# Side-chain changes in a minibinder against CheW

Target, the chemotaxis protein CheW from Hyphomicrobiales (possibly a single domain): MTHAADQRRGFVTVEIAGQLFGIAIERVREVFAPERITRVPLSGEEIAGVLNLRGRIVTAIDMRVRLGRPRSDPSATRMAIGVEKSHEDFALLVDRPGDVIEMDVSAIEPTPATLDKSWHVFVEGVYRLEDRLMLILDVDRAIGGDELADAA

Starting 63-residue minibinder: MKKITSKELMQRAKEIFKKSKDFDEFIEKMTELAEENPEVVKSAGEKGSFEYVKLVKEFIEER

Modelled complex:
Amino acid sequence: MTHAADQRRGFVTVEIAGQLFGIAIERVREVFAPERITRVPLSGEEIAGVLNLRGRIVTAIDMRVRLGRPRSDPSATRMAIGVEKSHEDFALLVDRPGDVIEMDVSAIEPTPATLDKSWHVFVEGVYRLEDRLMLILDVDRAIGGDELADAA
Amino acid sequence: MKKITSKELMQRAKEIFKKSKDFDEFIEKMTELAEENPEVVKSAGEKGSFEYVKLVKEFIEER
Repeated sequence: MTHAADQRRGFVTVEIAGQLFGIAIERVREVFAPERITRVPLSGEEIAGVLNLRGRIVTAIDMRVRLGRPRSDPSATRMAIGVEKSHEDFALLVDRPGDVIEMDVSAIEPTPATLDKSWHVFVEGVYRLEDRLMLILDVDRAIGGDELADAA
Repeated sequence: MKKITSKELMQRAKEIFKKSKDFDEFIEKMTELAEENPEVVKSAGEKGSFEYVKLVKEFIEER
């Protein structure tokens, strides 16, 4: 095995609407159970609201909504993955946290053509686990908000 | 449906930010502003929504 082919990457696994996703571990700042999410009326549907994380106010993104899936039951316990984009803190709301795994970069496959087309923008590639497929999440696109700045 | 520009909308949002005493008043006044200017709000899209939430976060942090 060549030196270049021996690169490994770590991922935090999560479940969203029954699908397993991997989030690159270098993008994960924290994993936590959100205590209270304050709704922000008039914000986009994908924004669940804001929450206080140890004195920092972060924007909570509903990953089910981002992926075009029904919201969770309000009584369901969810987890949050703390991430940063452009010096702003965000929390990705997911159904369940999973494990931390490592894998060879060479085993990452292109996103299958059979995957829901609306999900392609959020998925960077896939990794086959023994009996499941893990979708590698594009964190920046999952957060969103990347349109042009106001012309002020 | 052009009543004001997005620049003017943001200026009014900043005035509401300054004048509001608590979160409920801030949200109520921002809702009124958005209802008066639906096409400007719609044209702001996802980026506009994220900028609005950023202003909300600043409001909470200052109180």

The target site comprised a loop spanning T38 to I47, a strand surface including V50, I57, T59, E88 and F90, and a region around I143 and G145, near R66. The binder met it with helices 2 and 4. All structures and binding outcomes here were computed, and none was measured. Each step changed the parent, the best binder up to that point.

## 1. F23→L and S49→D

Binder F23, in helix 2, rested on target T38, while S49, in helix 4, hydrogen-bonded to the backbone of target G44. Introducing both changes increased predicted affinity, and they were kept. L23 only grazed T38 and D49 had no stable contact, but binder L9, I27 and M30 gained packing against the target loop. That repacking may explain the gain.

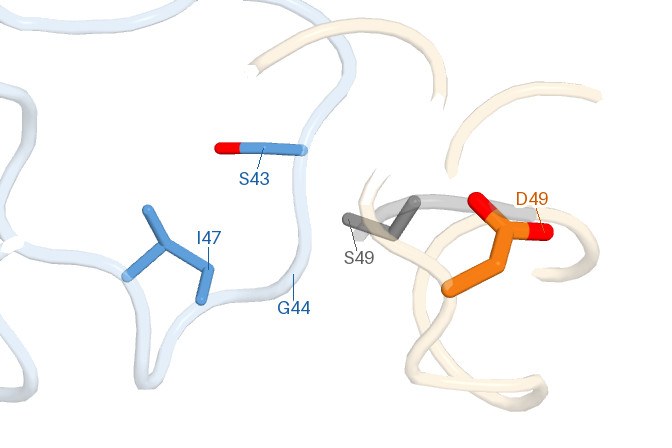
S49→D beside target S43, G44 and I47, with the old side chain gray, the new one orange and target residues blue. Dashes in these pictures mark polar contacts in a single prediction; the text counts only contacts that most of the models share.

## 2. L9→K and F50→Y

Binder L9, in helix 1, touched target L42, and F50, in helix 4, lay against target I47, T59, F90 and I143 to G145. The changes greatly hurt predicted binding. K9 hydrogen-bonded to L42's backbone and Y50 to I143's, but the ring packed only on I47 and F90. Reduced packing, or a charge beside hydrophobic L42, may have outweighed those bonds.

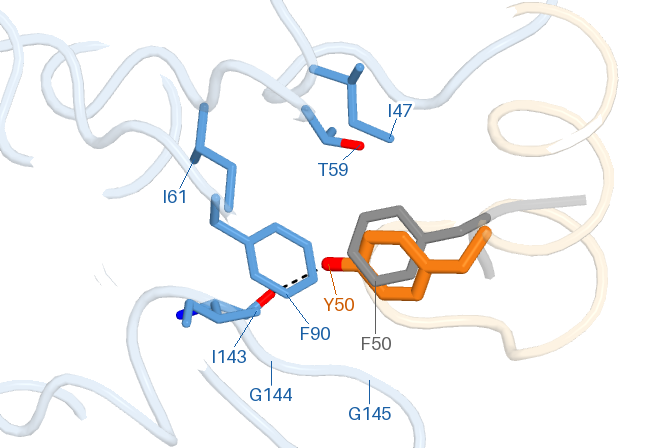
F50→Y among target I47, T59, F90 and I143.

## 3. G48→L and F50→Y

The same F50 change was paired with one at G48, in helix 4, which skimmed target E46 and G145. Predicted binding improved, and both were retained. Y50 bonded to I143's backbone while preserving packing on I47, T59, F90 and G145, and binder E46 regained a salt bridge to target R66. L48 made no lasting contact but, as a better helix former than glycine, may have steadied the helix. Tyrosine alone therefore seemed unlikely to explain step 2.

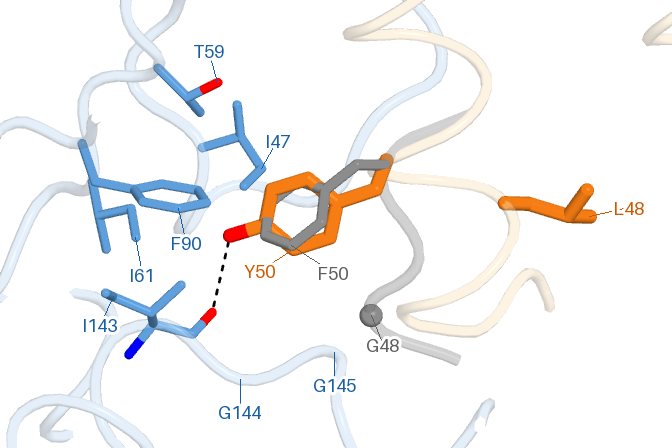
F50→Y and G48→L, with target I47, T59, F90 and I143.

## 4. A34→G and D49→S

Binder A34, in helix 2, packed on target L42. D49 now contacted target S43 and G44 but lay near the like charge of target E46. Introducing the pair raised predicted affinity, and both entered the parent. The restored serine held the same contacts without the repulsion, a plausible benefit, although G34 scarcely reached L42.

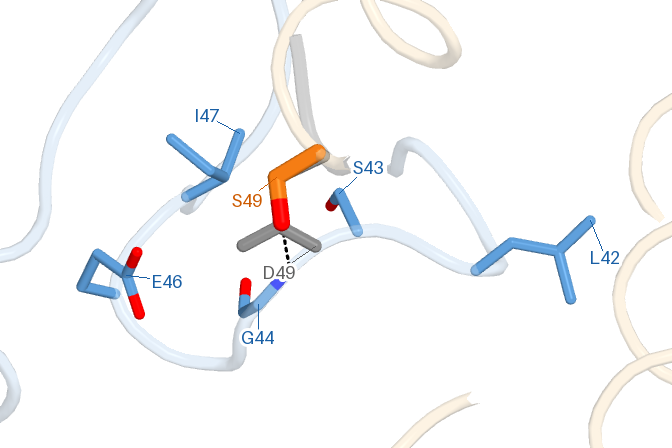
D49→S near target S43, G44 and E46.

## 5. M30→I and Y50→G

Binder M30, in helix 2, covered target P41 and L42, and Y50 occupied the patch around target I47 and F90. These changes were predicted to hurt binding severely. I30 maintained methionine's contacts, whereas G50 merely brushed target L148. Loss of the ring, with glycine also weakening the helix, was the likelier cause.

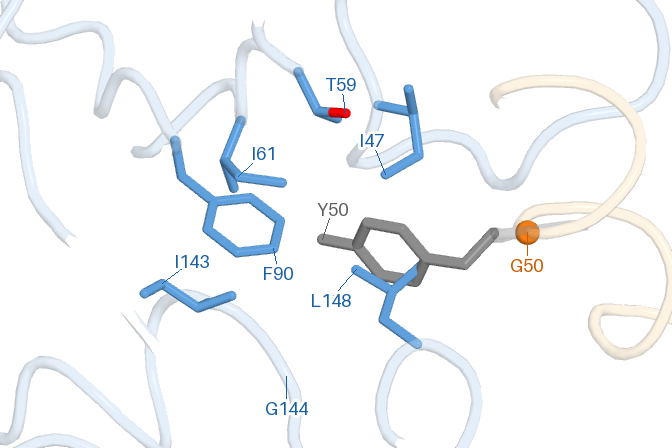
Y50→G opposite target I47, F90, I143 and L148.

## 6. S49→L and K57→R

Binder S49 bonded to target G44. K57, in helix 4, lay along target V50, I57 and V58, hydrogen-bonded to T59 and formed a salt bridge with E88. Modelled binding suffered greatly. L49 packed on the loop without the hydrogen bond, and R57 retained only I57 and E88. Preserving the charge was apparently insufficient, though either change could have been responsible.

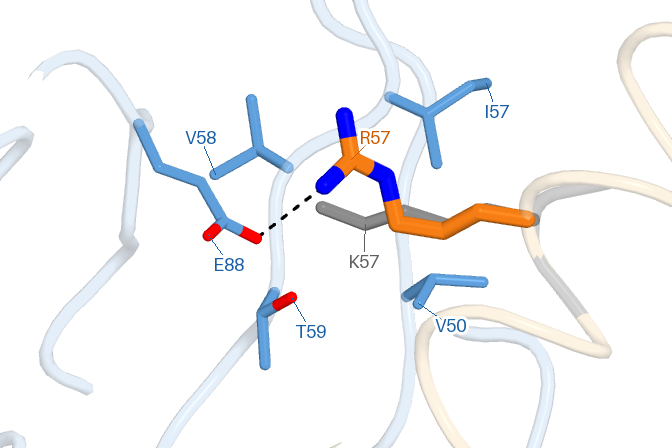
K57→R against target V50, I57, V58, T59 and E88.

## 7. T31→D and Y52→F

Binder T31, in helix 2, hydrogen-bonded to target R39, and Y52, in helix 4, packed on target L42. Introducing these changes left predicted affinity about the same, so the parent stood. D31 formed a salt bridge with R39, and F52 still touched L42, suggesting that the hydroxyl was dispensable.

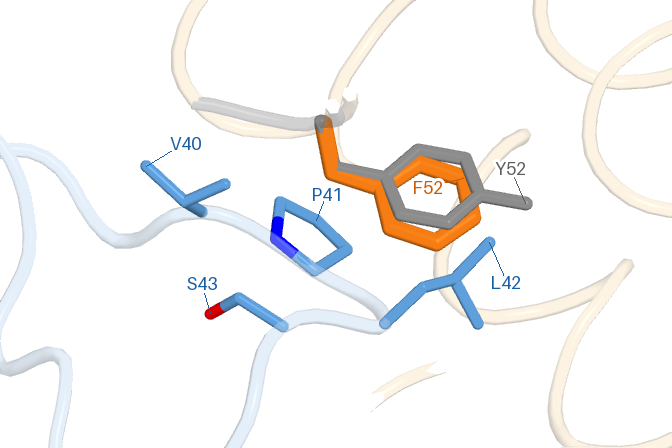
Y52→F beside target V40, P41 and L42.

## 8. G45→A and E46→R

Binder G45, in a loop, had no persistent contact. Binder E46, in helix 4, engaged target R66 and the G145 backbone but lay near acidic target E46 and E147. The changes were roughly neutral for predicted binding and were dropped. Both new residues barely met the target. Lost attraction and relieved repulsion may have cancelled.

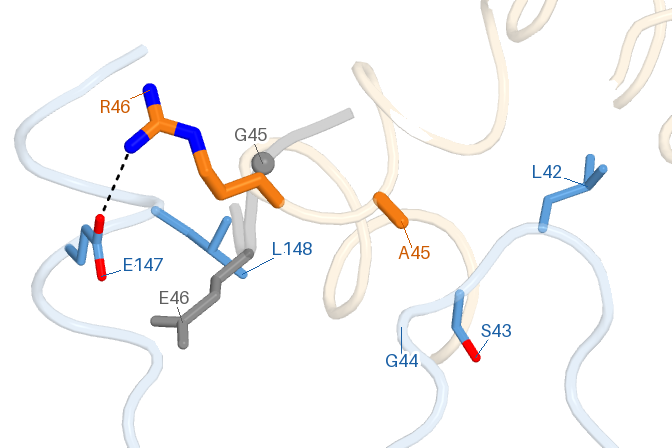
E46→R and G45→A near target G44 and E147, with the old binder overlaid on the new pose.

## 9. I27→W and E61→V

Binder I27, in helix 2, rested on target T38 and P41, and E61, in helix 4, on target I57. Here predicted binding suffered. W27 spread over R39, V40 and P41, binder T31 lost its bond to R39, and V61 hardly reached I57. The bulky indole may have disturbed the loop's fit, or valine may have been too short.

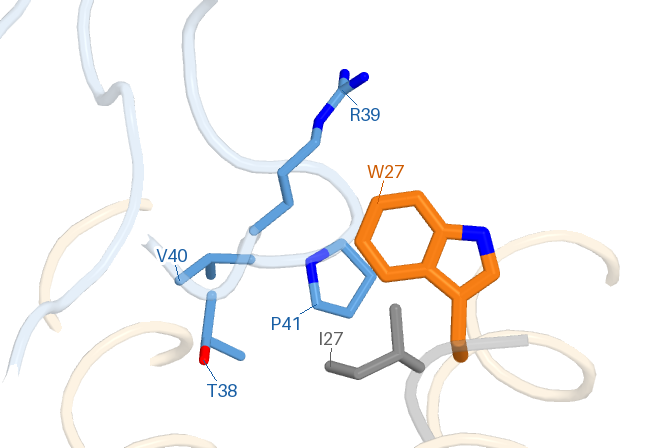
I27→W along target T38 to P41.

## 10. E28→Q and V41→A

Binder E28, in helix 2, made no steady contact, while V41, in helix 3, touched target L42. Introducing both left expected affinity essentially unchanged, and neither was kept. Q28 remained unengaged and A41 nearly lost L42, suggesting that this contact was peripheral.

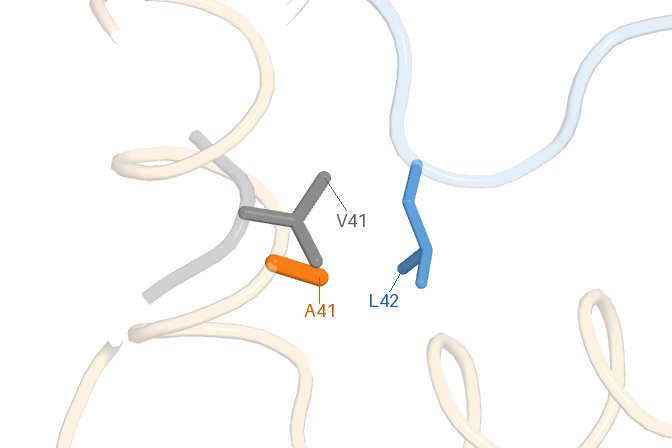
V41→A next to target L42.

## 11. E46→H and Y52→F

Binder E46 paired with target R66, and Y52 leaned on target L42. The changes were about neutral for modelled binding, leaving the parent in place. H46 packed on target G44 and hydrogen-bonded to target E46, perhaps replacing the salt bridge. F52 again preserved the L42 contact.

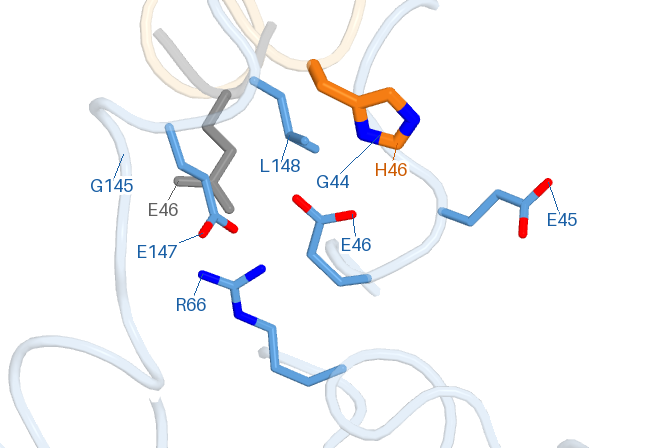
E46→H near target G44, E46 and R66.

## 12. L33→F and E46→S

Binder L33, in helix 2, only grazed target L42, while binder E46 contacted target R66 and G145. Predicted binding suffered heavily. F33 packed on L42 and S46 held the G145 bond, but binder I27, T31 and Y50 lost target T38, R39 and T59, respectively. As other replacements at 46 had been tolerated, the larger ring may have displaced helix 2.

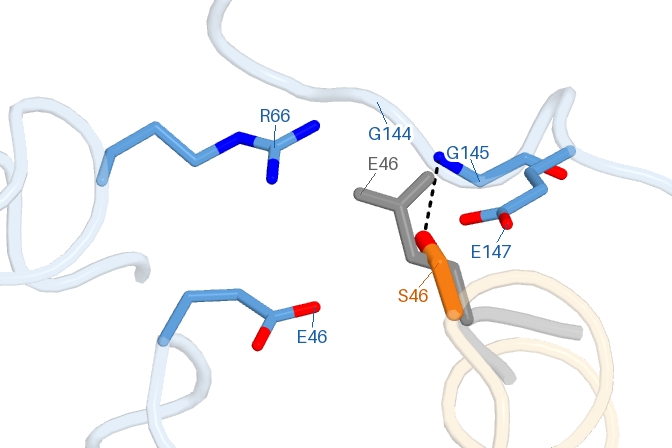
E46→S near target E46, R66 and G145.

## 13. L23→F and L33→D

Binder L23 now packed on target T38, and L33 lay at the edge of target L42. Introducing these changes sharply decreased predicted affinity. F23 still touched T38, D33 had no stable target contact, and binder T31 again lost R39. Leucine at 33 may have supported the binder's own packing in a way neither aspartate nor phenylalanine could, although neither was tested alone.

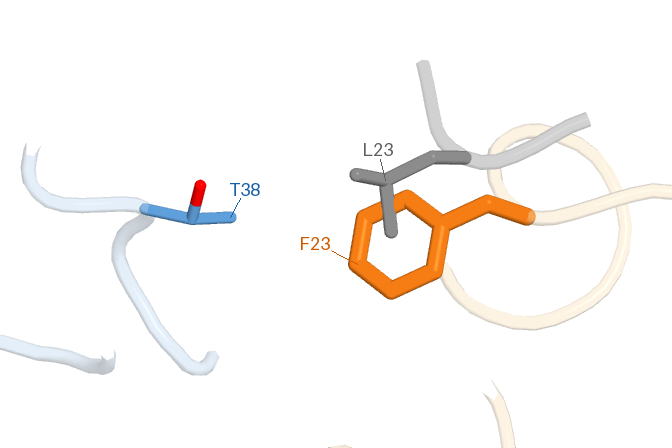
L23→F beside target T38.

## 14. E46→S and V56→Q

Binder E46 bridged to target R66, and V56, in helix 4, rested on target V40. The changes were close to neutral for predicted binding and were not adopted. S46 barely engaged the target, while Q56 kept V40 and bonded to the backbone of target R39. Unless that bond masked a penalty, this pointed to L33→F as the liability in step 12.

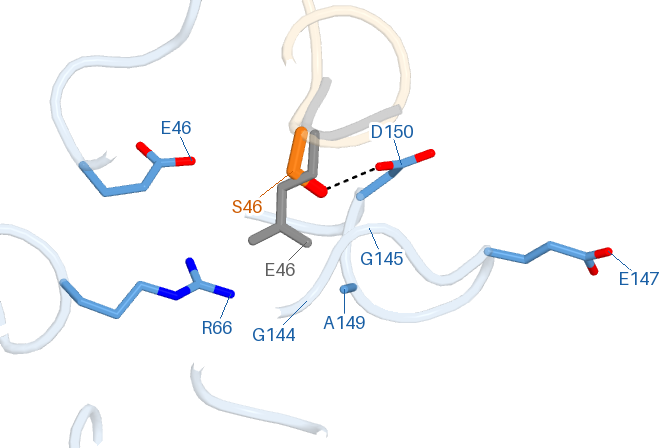
E46→S with target E46, R66, G145 and E147.

## 15. M30→R and Y50→D

Binder M30 packed on target P41 and L42, and Y50 on target I47, T59, F90 and G145. Computed binding suffered greatly. R30 bonded to P41's backbone but left L42, and D50 only skimmed G145. A short, charged side chain was probably a poor match for the largely hydrophobic patch.

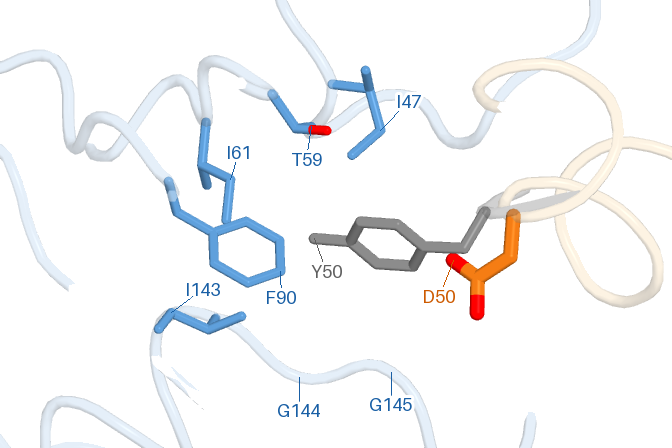
Y50→D facing target I47, F90 and I143.

## 16. Y50→E and Y52→W

Binder Y50 bonded to target I143 and packed around F90, while Y52 touched target L42. Introducing both greatly decreased predicted affinity. W52 preserved the L42 contact, but E50 scarcely touched G145. As with glycine and aspartate, the vacated aromatic site was the likeliest explanation.

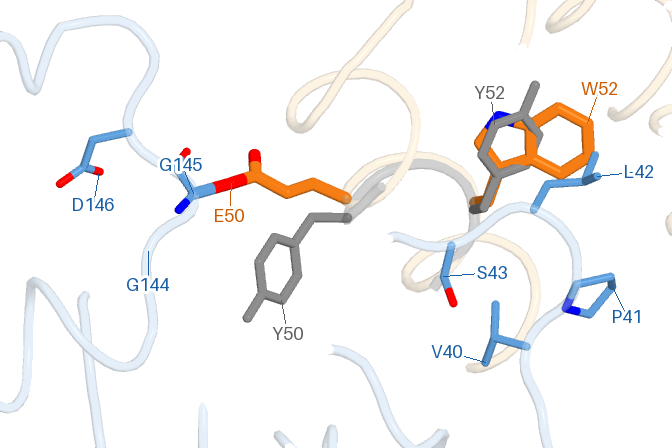
Y50→E and Y52→W, with target L42, G144 and G145.

## The resulting binder and the preferences of the site

The best design came from step 4 and carried F23→L, A34→G, G48→L and F50→Y, with serine restored at 49. Its interface was confidently modelled, and its predicted binding was far better than that of the starting binder.

Final sequence: MKKITSKELMQRAKEIFKKSKDLDEFIEKMTELGEENPEVVKSAGEKLSYEYVKLVKEFIEER

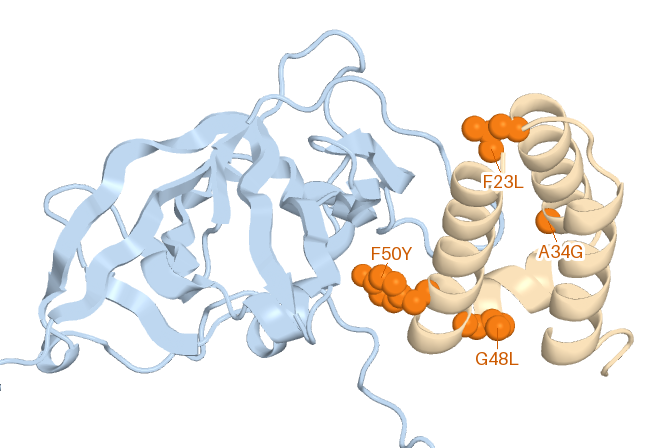
The final complex, with the target pale blue, the binder pale orange and side chains differing from the start as orange spheres.

Since changes came in pairs, individual preferences remained inferences. The predictions most clearly favored an aromatic ring at binder position 50, against target I47, T59 and F90, with tyrosine also bonding to the I143 backbone. They favored lysine at 57, reaching across the target strands to T59 and E88, and serine at 49, bonding to target G44. Moderately sized hydrophobic residues at binder 23, 27 and 30, with an aromatic at 52, suited the target loop from T38 to L42. Leucine was favored at 33 and 48 despite little target contact.

Binder position 46 tolerated varied polar side chains, and conservative changes at 28, 41 and 52 mattered little. The predictions argued most strongly against glycine or acids at 50 and, more tentatively, against replacing L33, lysine at 9, tryptophan at 27, or leucine at 49 combined with arginine at 57.